# An antibody Fv against a putative pre-16S rRNA nuclease

The target is a putative pre-16S rRNA nuclease from Balneolaceae: MTAAYGRYLGIDVGSKRVGIARSDLFKSFASPVGTFSPEESFQEVRRQVESEGPIEGIVVGWPLTPQGDPTHSTELVKEYIKELGRKFPDIKIHREDERYSSRKARKILVESGVPKKKREEKGRVDQAAAAYLLQEFLDSNPNI

The starting Fv, numbered sequentially along each chain: VH: EVTLKESGPALVKPTQTLTLTCTFSGFSLSTPNVGVGWIRQPPGKALEWLANIDWDDEKYYNPSLKNRLTISKDTSKNQVVLTMTNMDPVDTATYYCARTSNNGVMVWGQGTMVTVSS VL: DIQMTQSPSSLSASVGDRVTITCLASEDIDGQLAWYQQKPGKAPKLLIYAADLLESGVPSRFSGSGSGTDYTLTISSLQPEDFATYYCQQHVSNVWTFGGGTKVEIK

Co-folded model of the target and the binder:
């Protein structure tokens, strides 16, 4: 009956910008961490693992069309996931449907108290999208 | 280099309790997401998962065997112990200990053959 | 329990053939699937985890694919050293289950 003790990360992968979010230790709530270049994002994941842990798993947004089909950016995400697995082989990696995430990302920024001007910055939407996908994953998997 | 070695009796009589010890090196069971598990394989048959114990002392058991299994660890000795009660000839198998993670079995021990017979 | 059904149970193939082994889960396992290779008389060895992530040192002729309930291990060009039994295993839950195995024999 005892749930595992550890955080999850949420990652929204783009070719130039990667949004990262993090849960609390009891996997109840997701909060934005930041937005990074792809190279910097692996450094940030390592920092989270080493300093903000334990990190039990990572949820990566999986880009699909509204109809549920893979997109050309799916290959970008596949390569990112391969590198995560190489660097962090003990951490579970999940894929989460990204459809409609941008609308929900603005709601998370409002609920977190981020000022309107900062909510409209492009990097803020990216890291809020990571928080949204992580929150949806946690809500769908309460027993992880 | 990660290594794991199983030790315990090669022969057990029906109804007796089997105790197996896994002694490992090259990793710490205090490291987050790291675990040690046990898997068995009857001769010529498929692999069957038995139990895992994690770095935070969470324990997980095969539900069909859970009333017979107990897993424990001694992190200071780099050991994990599996106890299986009420042994039966159908429990004859090679028993492997393994270094585990959230992604399955990372490293397998060499295995130890346990025969259950009168 | 999540049941894992592997097929075929055995196959024979020639060196250089493309070999495909399938694993069907009784419910969605969200890509949390590992593949192991076991040679006769030896302990199993991890090949792939998370459906398609190759373990370090595993030859690139091995690949994994699939999602939901359906997963596949592919050997693109079978080599003599690939004679072995292959097992899938779900790691989505804290209760692990293995497939029944696929024995690959070289003609």
């Amino acid at each position: 009956m005892t749930a595992a003790y550890g955080r999850y990360l949420g990652i929204d992968v783009g070719s130039k910008r990667v949004g990262i979010a993090r849960s609390d230790l009891f996997k109840s709530f997701a909060s934005p961490v930041g937005t990074f270049s792809p190279e910097e994002s692996f450094q940030e994941v390592r920092r989270q693992v080493e300093s903000e842990g334990p990190i039990e798993g990572i949820v990566v947004g999986w880009p699909l069309t509204p109809q549920g089909d893979p997109t050309h950016s799916t290959e970008l995400v596949k390569e990112y996931i391969k590198e995560l697995g190489r660097k962090f082989p003990d951490i579970k990696i999940h894929r989460e449907d990204e459809r409609y995430s941008s609308r929900k990302a603005r709601k998370i920024l409002v609920e977190s108290g981020v000022p309107k001007k900062k909510r409209e910055e492009k990097g803020r939407v990216d890291q809020a999208a990571a928080a949204y996908l992580l929150q949806e994953f946690l809500d769908s998997n309460p027993n992880i | 280099e990660v290594t794991l070695k199983e030790s315990g009796p090669a022969l057990v009589k029906p109804t007796q309790t089997l105790t197996l010890t896994c002694t490992f090196s090259g990793f710490s069971l205090s490291t987050p997401n790291v675990g040690v598990g046990w898997i068995r394989q009857p001769p010529g048959k498929a692999l069957e998962w038995l139990a895992n114990i994690d770095w935070d002392d969470e324990k997980y058991y095969n539900p069909s065997l859970k009333n017979r299994l107990t897993i424990s660890k001694d992190t200071s000795k780099n050991q994990v112990v599996l106890t299986m009660t009420n042994m039966d000839p159908v429990d004859t198998a090679t028993y492997y200990c393994a270094r585990t993670s959230n992604n399955g079995v990372m490293v397998w021990g060499q295995g130890t053959m346990v025969t259950v017979s009168s | 329990d999540i049941q894992m059904t592997q097929s075929p149970s055995s196959l024979s193939a020639s060196v250089g053939d493309r070999v495909t082994i399938t694993c069907l889960a009784s419910e969605d396992i969200d890509g949390q699937l590992a593949w192991y290779q076991q040679k006769p008389g030896k302990a199993p060895k991890l090949l792939i985890y998370a459906a398609d992530l190759l373990e370090s040192g595993v030859p690139s002729r091995f690949s994994g694919s699939g999602s939901g309930t359906d997963y596949t291990l592919t050997i693109s060009s079978l080599q003599p050293e690939d004679f072995a039994t292959y097992y899938c295993q779900q790691h989505v839950s804290n209760v692990w289950t293995f497939g029944g195995g696929t024995k690959v024999e070289i003609k």

Every structure and outcome here comes from computation, not laboratory measurement.

## The light CDR3 and heavy CDR2 loops

The first variant puts tyrosine in place of light Val92, whose backbone hydrogen-bonds to target Lys92. Of the two, the starting design and the variant, the better predicted binder is the variant. Tyrosine keeps the backbone bond and adds a hydrogen bond to target Asn141, probably through a hydroxyl that valine lacks. This becomes the running best.

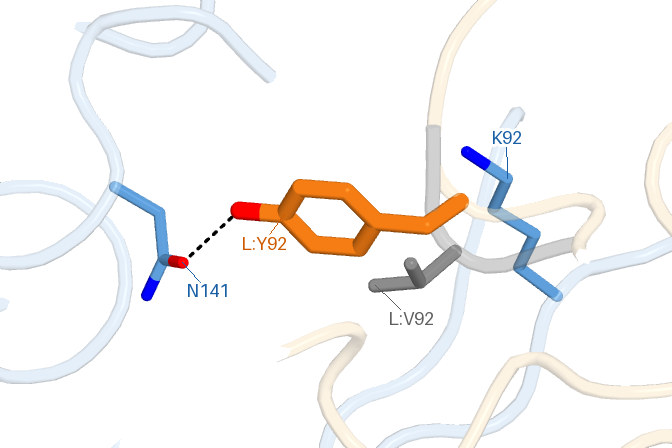
Tyrosine (orange) in place of light Val92 (gray), with target Lys92 and Asn141 (blue). Only one of the repeated predictions is pictured each time, with dashes for its possible hydrogen bonds; the description keeps to bonds found in a majority of the models.

Next comes glutamine in place of heavy Asp56, which has no consistent contact with the target. With this mutation, the Fv is expected to bind more tightly. Glutamine hydrogen-bonds to the backbone of target Tyr5, likely helped by its extra length and an amide that can donate hydrogen bonds. It is carried forward.

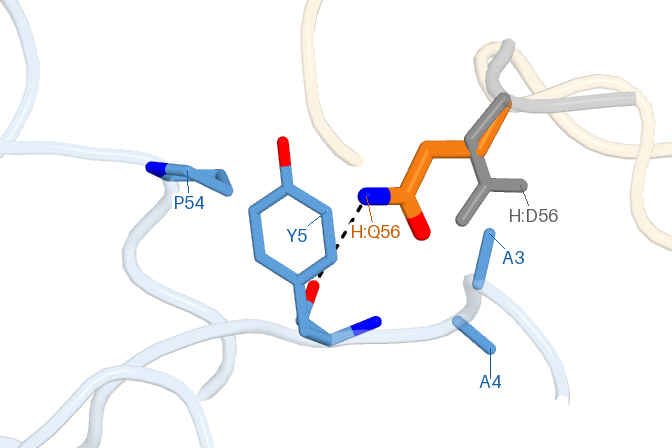
Glutamine in place of heavy Asp56, with target Ala3, Ala4, Tyr5 and Pro54.

## Around the target strand from Lys92 to Arg95

One variant combines aspartate in place of heavy Asn103 with tyrosine in place of light Gln32. The asparagine hydrogen-bonds to the target backbone at Pro89 and Ile91; the glutamine does so at Ile93 and rests against target His94. After both mutations, the modelled Fv holds on far more loosely than the running best does. The prediction yields no reliable pose, so the new contacts are unknown. Losing amides that bond to backbone may be the cause, but neither mutation can be singled out, and both are dropped.

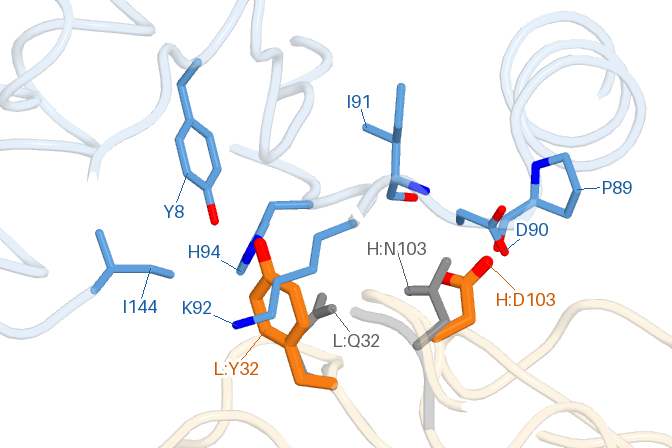
Tyrosine in place of light Gln32 and aspartate in place of heavy Asn103, overlaid on the earlier design's pose near target Pro89, Ile91 and His94.

Another pair puts tyrosine in place of light Asp52, which forms a salt bridge with target Arg95, and valine in place of light His91, whose backbone bonds to target Lys92. In the prediction, the pair appears to compromise binding. Tyrosine lies against target Ile81 and Arg95, while valine only grazes target Met1 and Lys92. The heavy chain gains some packing, but light Gln32 and Tyr92 lose their hydrogen bonds to the strand, which may explain the decline. Neither mutation is kept.

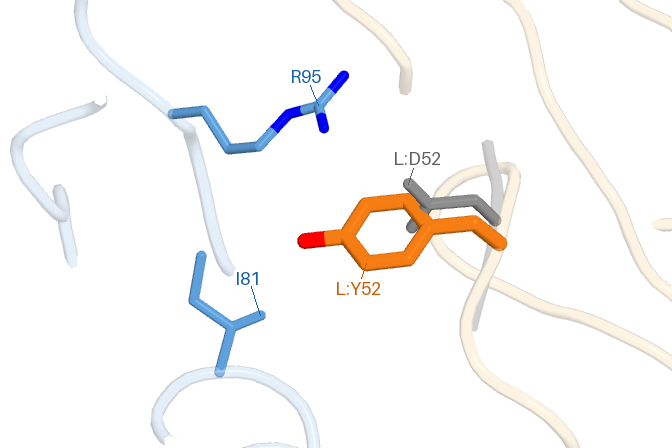
Tyrosine in place of light Asp52, with target Ile81 and Arg95.

Light Asp30 hydrogen-bonds to target His94 and sits against it. Asparagine in its place is predicted to leave binding essentially unchanged. Both contacts persist, suggesting that they do not need a negative charge. The running best keeps aspartate.

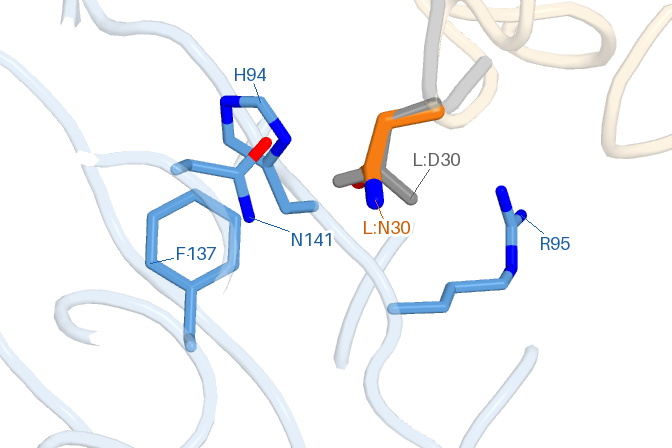
Asparagine in place of light Asp30, with target His94, Arg95, Phe137 and Asn141.

## The target's N-terminus

The next mutation is glutamine in place of heavy Glu58, which touches target Ala4. Between this variant and the running best, neither is clearly the better predicted binder. Glutamine keeps that contact and adds a hydrogen bond to the backbone of target Thr2. A bond to a potentially mobile chain end may be worth little, and glutamate stays.

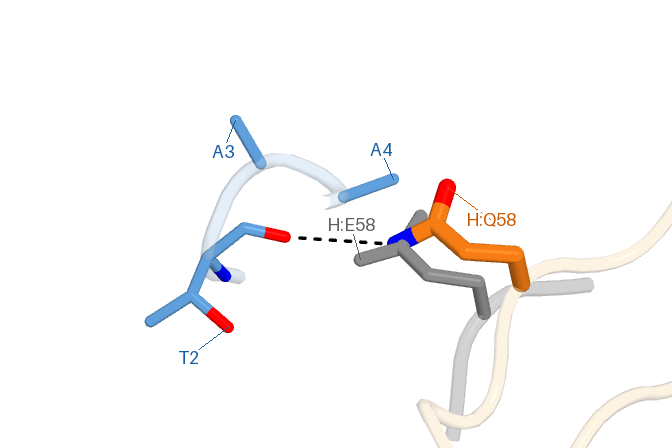
Glutamine in place of heavy Glu58, with target Thr2, Ala3 and Ala4.

## Light CDR1 and the CDR3 loops

Asparagine in place of light Gln32 shortens the side chain that meets target His94 and the backbone of target Ile93. With this mutation, the Fv is expected to bind far less tightly. Asparagine loses both contacts and leans on target Lys92, while light Leu53 loses touch with target Ile81. Since the amide is retained, reach is probably what matters. Glutamine stays.

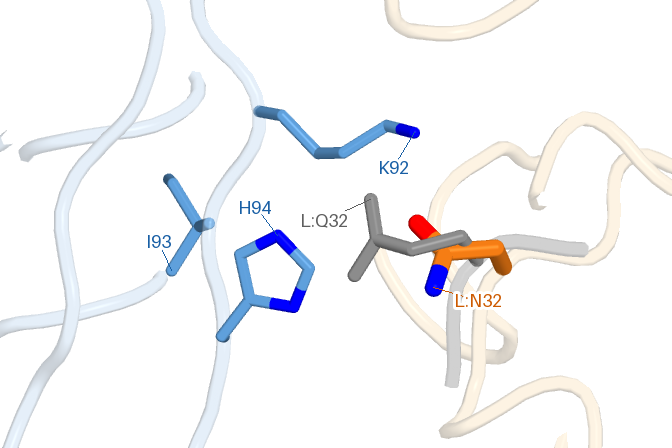
Asparagine in place of light Gln32, with target Lys92, Ile93 and His94.

Nearby, tyrosine goes in place of light Asp30, the hydrogen-bond partner of target His94. The modelled Fv then grips the target far more loosely than the running best does. Tyrosine only brushes His94, and the hydrogen bond is gone. The ring is probably too bulky for a spot that suits aspartate and asparagine alike, and it is set aside.

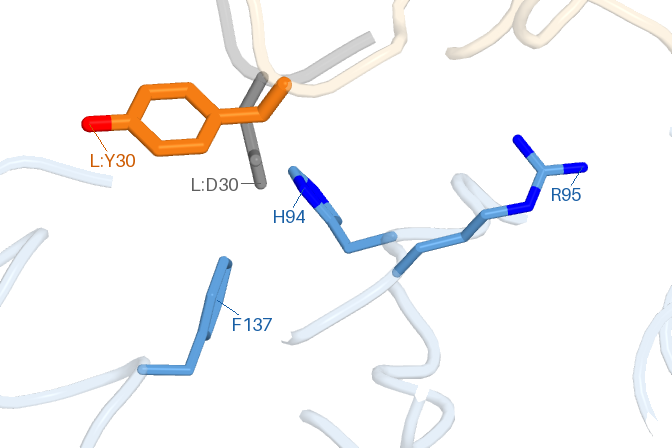
Tyrosine in place of light Asp30, with target His94, Arg95 and Phe137.

Asparagine in place of light Asp30, beside target His94, now comes with lysine in place of light Asn94, which has no stable target contact. In the prediction, the pair appears to boost binding. Light Asn30 preserves the contacts with target His94, and the lysine forms a salt bridge with target Glu56. Because the asparagine alone is neutral, the new charge pair probably supplies the gain. Both mutations enter the running best.

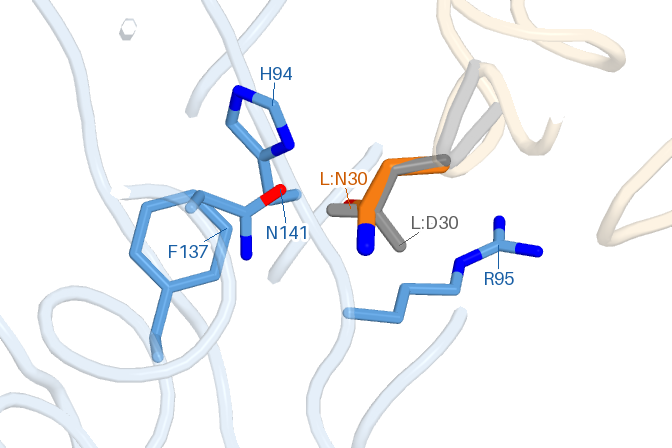
Asparagine in place of light Asp30 in the paired variant, with target His94, Arg95, Phe137 and Asn141.

Heavy Asn102 hydrogen-bonds to the backbone of target Glu56, pairs backbone to backbone with target Asp90 and touches target Lys92. Glutamine in its place is predicted to leave binding about the same. It keeps the Asp90 bond, loses the Glu56 bond and nestles against target Glu56, Asp90, Ile91 and Lys92. Broader packing may offset the lost bond. Asparagine is retained.

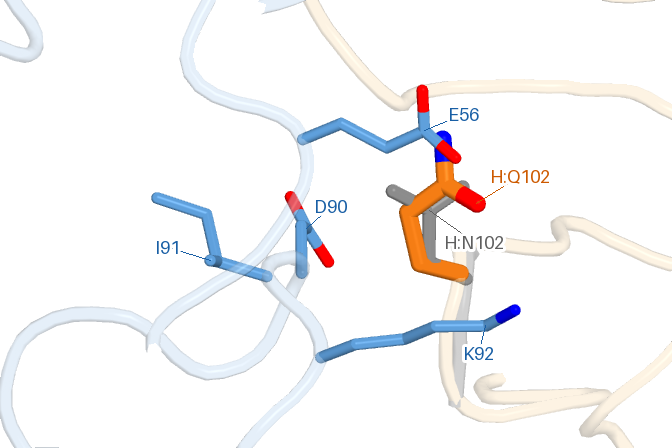
Glutamine in place of heavy Asn102, with target Glu56, Asp90, Ile91 and Lys92.

The next variant has aspartate back in place of light Asn30 and asparagine in place of light Gln32. Both outgoing residues touch target His94, and the glutamine also bonds to the backbone of target Ile93. Of the two designs, the running best is by far the better predicted binder. Aspartate still hydrogen-bonds to His94, but light Asn32 again trades the glutamine's contacts for target Lys92. Given the single mutations, the shortening at position 32 is the likely cause, and the pair is dropped.

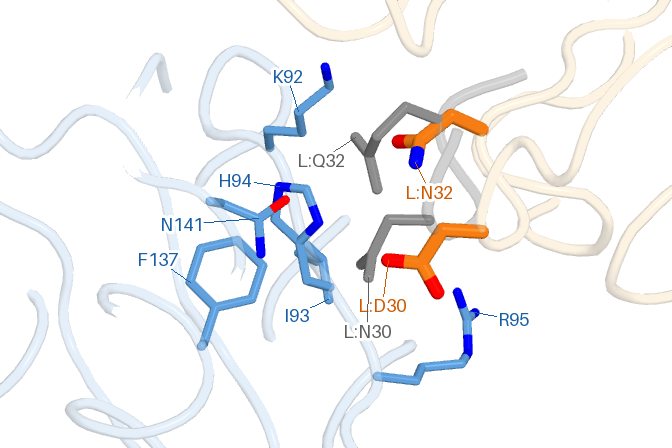
Aspartate in place of light Asn30 and asparagine in place of light Gln32, with target Lys92, Ile93, His94 and Arg95.

## Light CDR2, the target helix and Arg95

Light Leu53 rests against Ile81 and Lys82 on a target helix. In the model, glutamate in its place appears to compromise binding. It gains a salt bridge with target Arg95 but gives up the helix contacts, suggesting that nonpolar packing is worth more here than another charge pair. Leucine stays.

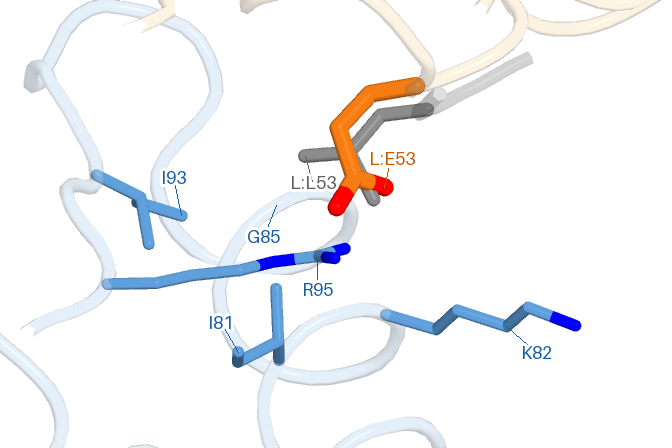
Glutamate in place of light Leu53, with target Ile81, Lys82 and Arg95.

Serine in place of light Asp52 swaps the salt-bridge partner of target Arg95 for a small, uncharged residue. This is predicted to leave binding much as it is. Serine makes no lasting target contact, so the bridge probably contributes little, perhaps because water competes for both charges. The running best is unchanged.

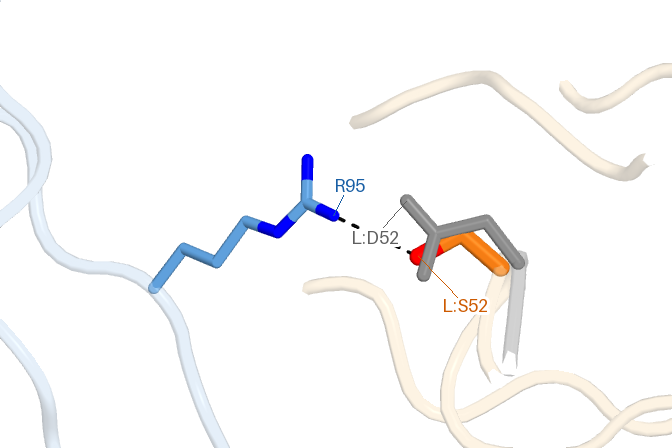
Serine in place of light Asp52, with target Arg95.

Glutamate in place of light Asp52 lengthens the acidic side chain facing target Arg95. The Fv is expected to bind about as tightly as before. The salt bridge survives, and the similar outcomes for aspartate, serine and glutamate suggest a fairly tolerant position. Aspartate is kept.

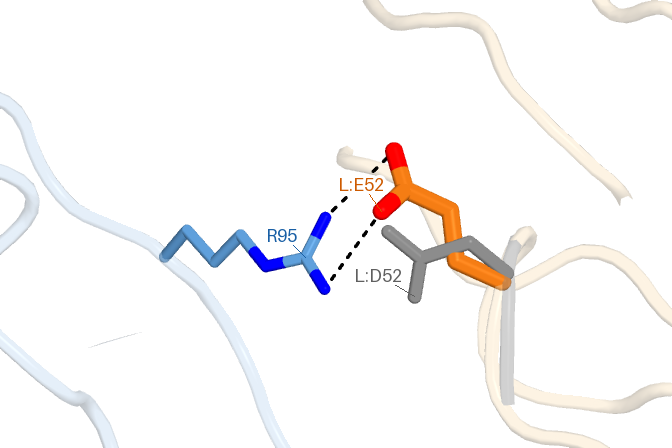
Glutamate in place of light Asp52, with target Arg95.

## The whole interface

The overall best design carries heavy Gln56 with light Asn30, Tyr92 and Lys94, and is predicted to bind far better than the start: VH: EVTLKESGPALVKPTQTLTLTCTFSGFSLSTPNVGVGWIRQPPGKALEWLANIDWQDEKYYNPSLKNRLTISKDTSKNQVVLTMTNMDPVDTATYYCARTSNNGVMVWGQGTMVTVSS VL: DIQMTQSPSSLSASVGDRVTITCLASEDINGQLAWYQQKPGKAPKLLIYAADLLESGVPSRFSGSGSGTDYTLTISSLQPEDFATYYCQQHYSKVWTFGGGTKVEIK

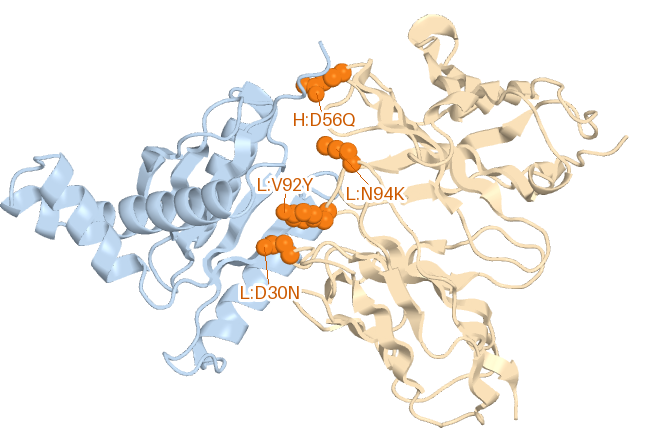
The whole complex, with the target pale blue, the Fv pale orange and the side chains that differ from the start as orange spheres.

The predictions favor a binder that follows the target from Pro89 to Arg95 with polar side chains of matching reach. Light position 32 shows this most clearly, preferring glutamine for its bond to the target backbone. Light position 30 suits a compact aspartate or asparagine beside target His94. Heavy Asn102 and Asn103 also bond to target backbone, and heavy Arg99 pairs with target Asp90, though position 102 accepts glutamine and the other two are not tested individually.

Around that core, the predictions favor tyrosine at light 92 for target Asn141, glutamine at heavy 56 for the backbone of target Tyr5, lysine at light 94 for target Glu56, and nonpolar leucine at light 53 against the helix. They argue against shortening light Gln32, placing a bulky ring at light 30, or trading the packing of light Leu53 for a salt bridge.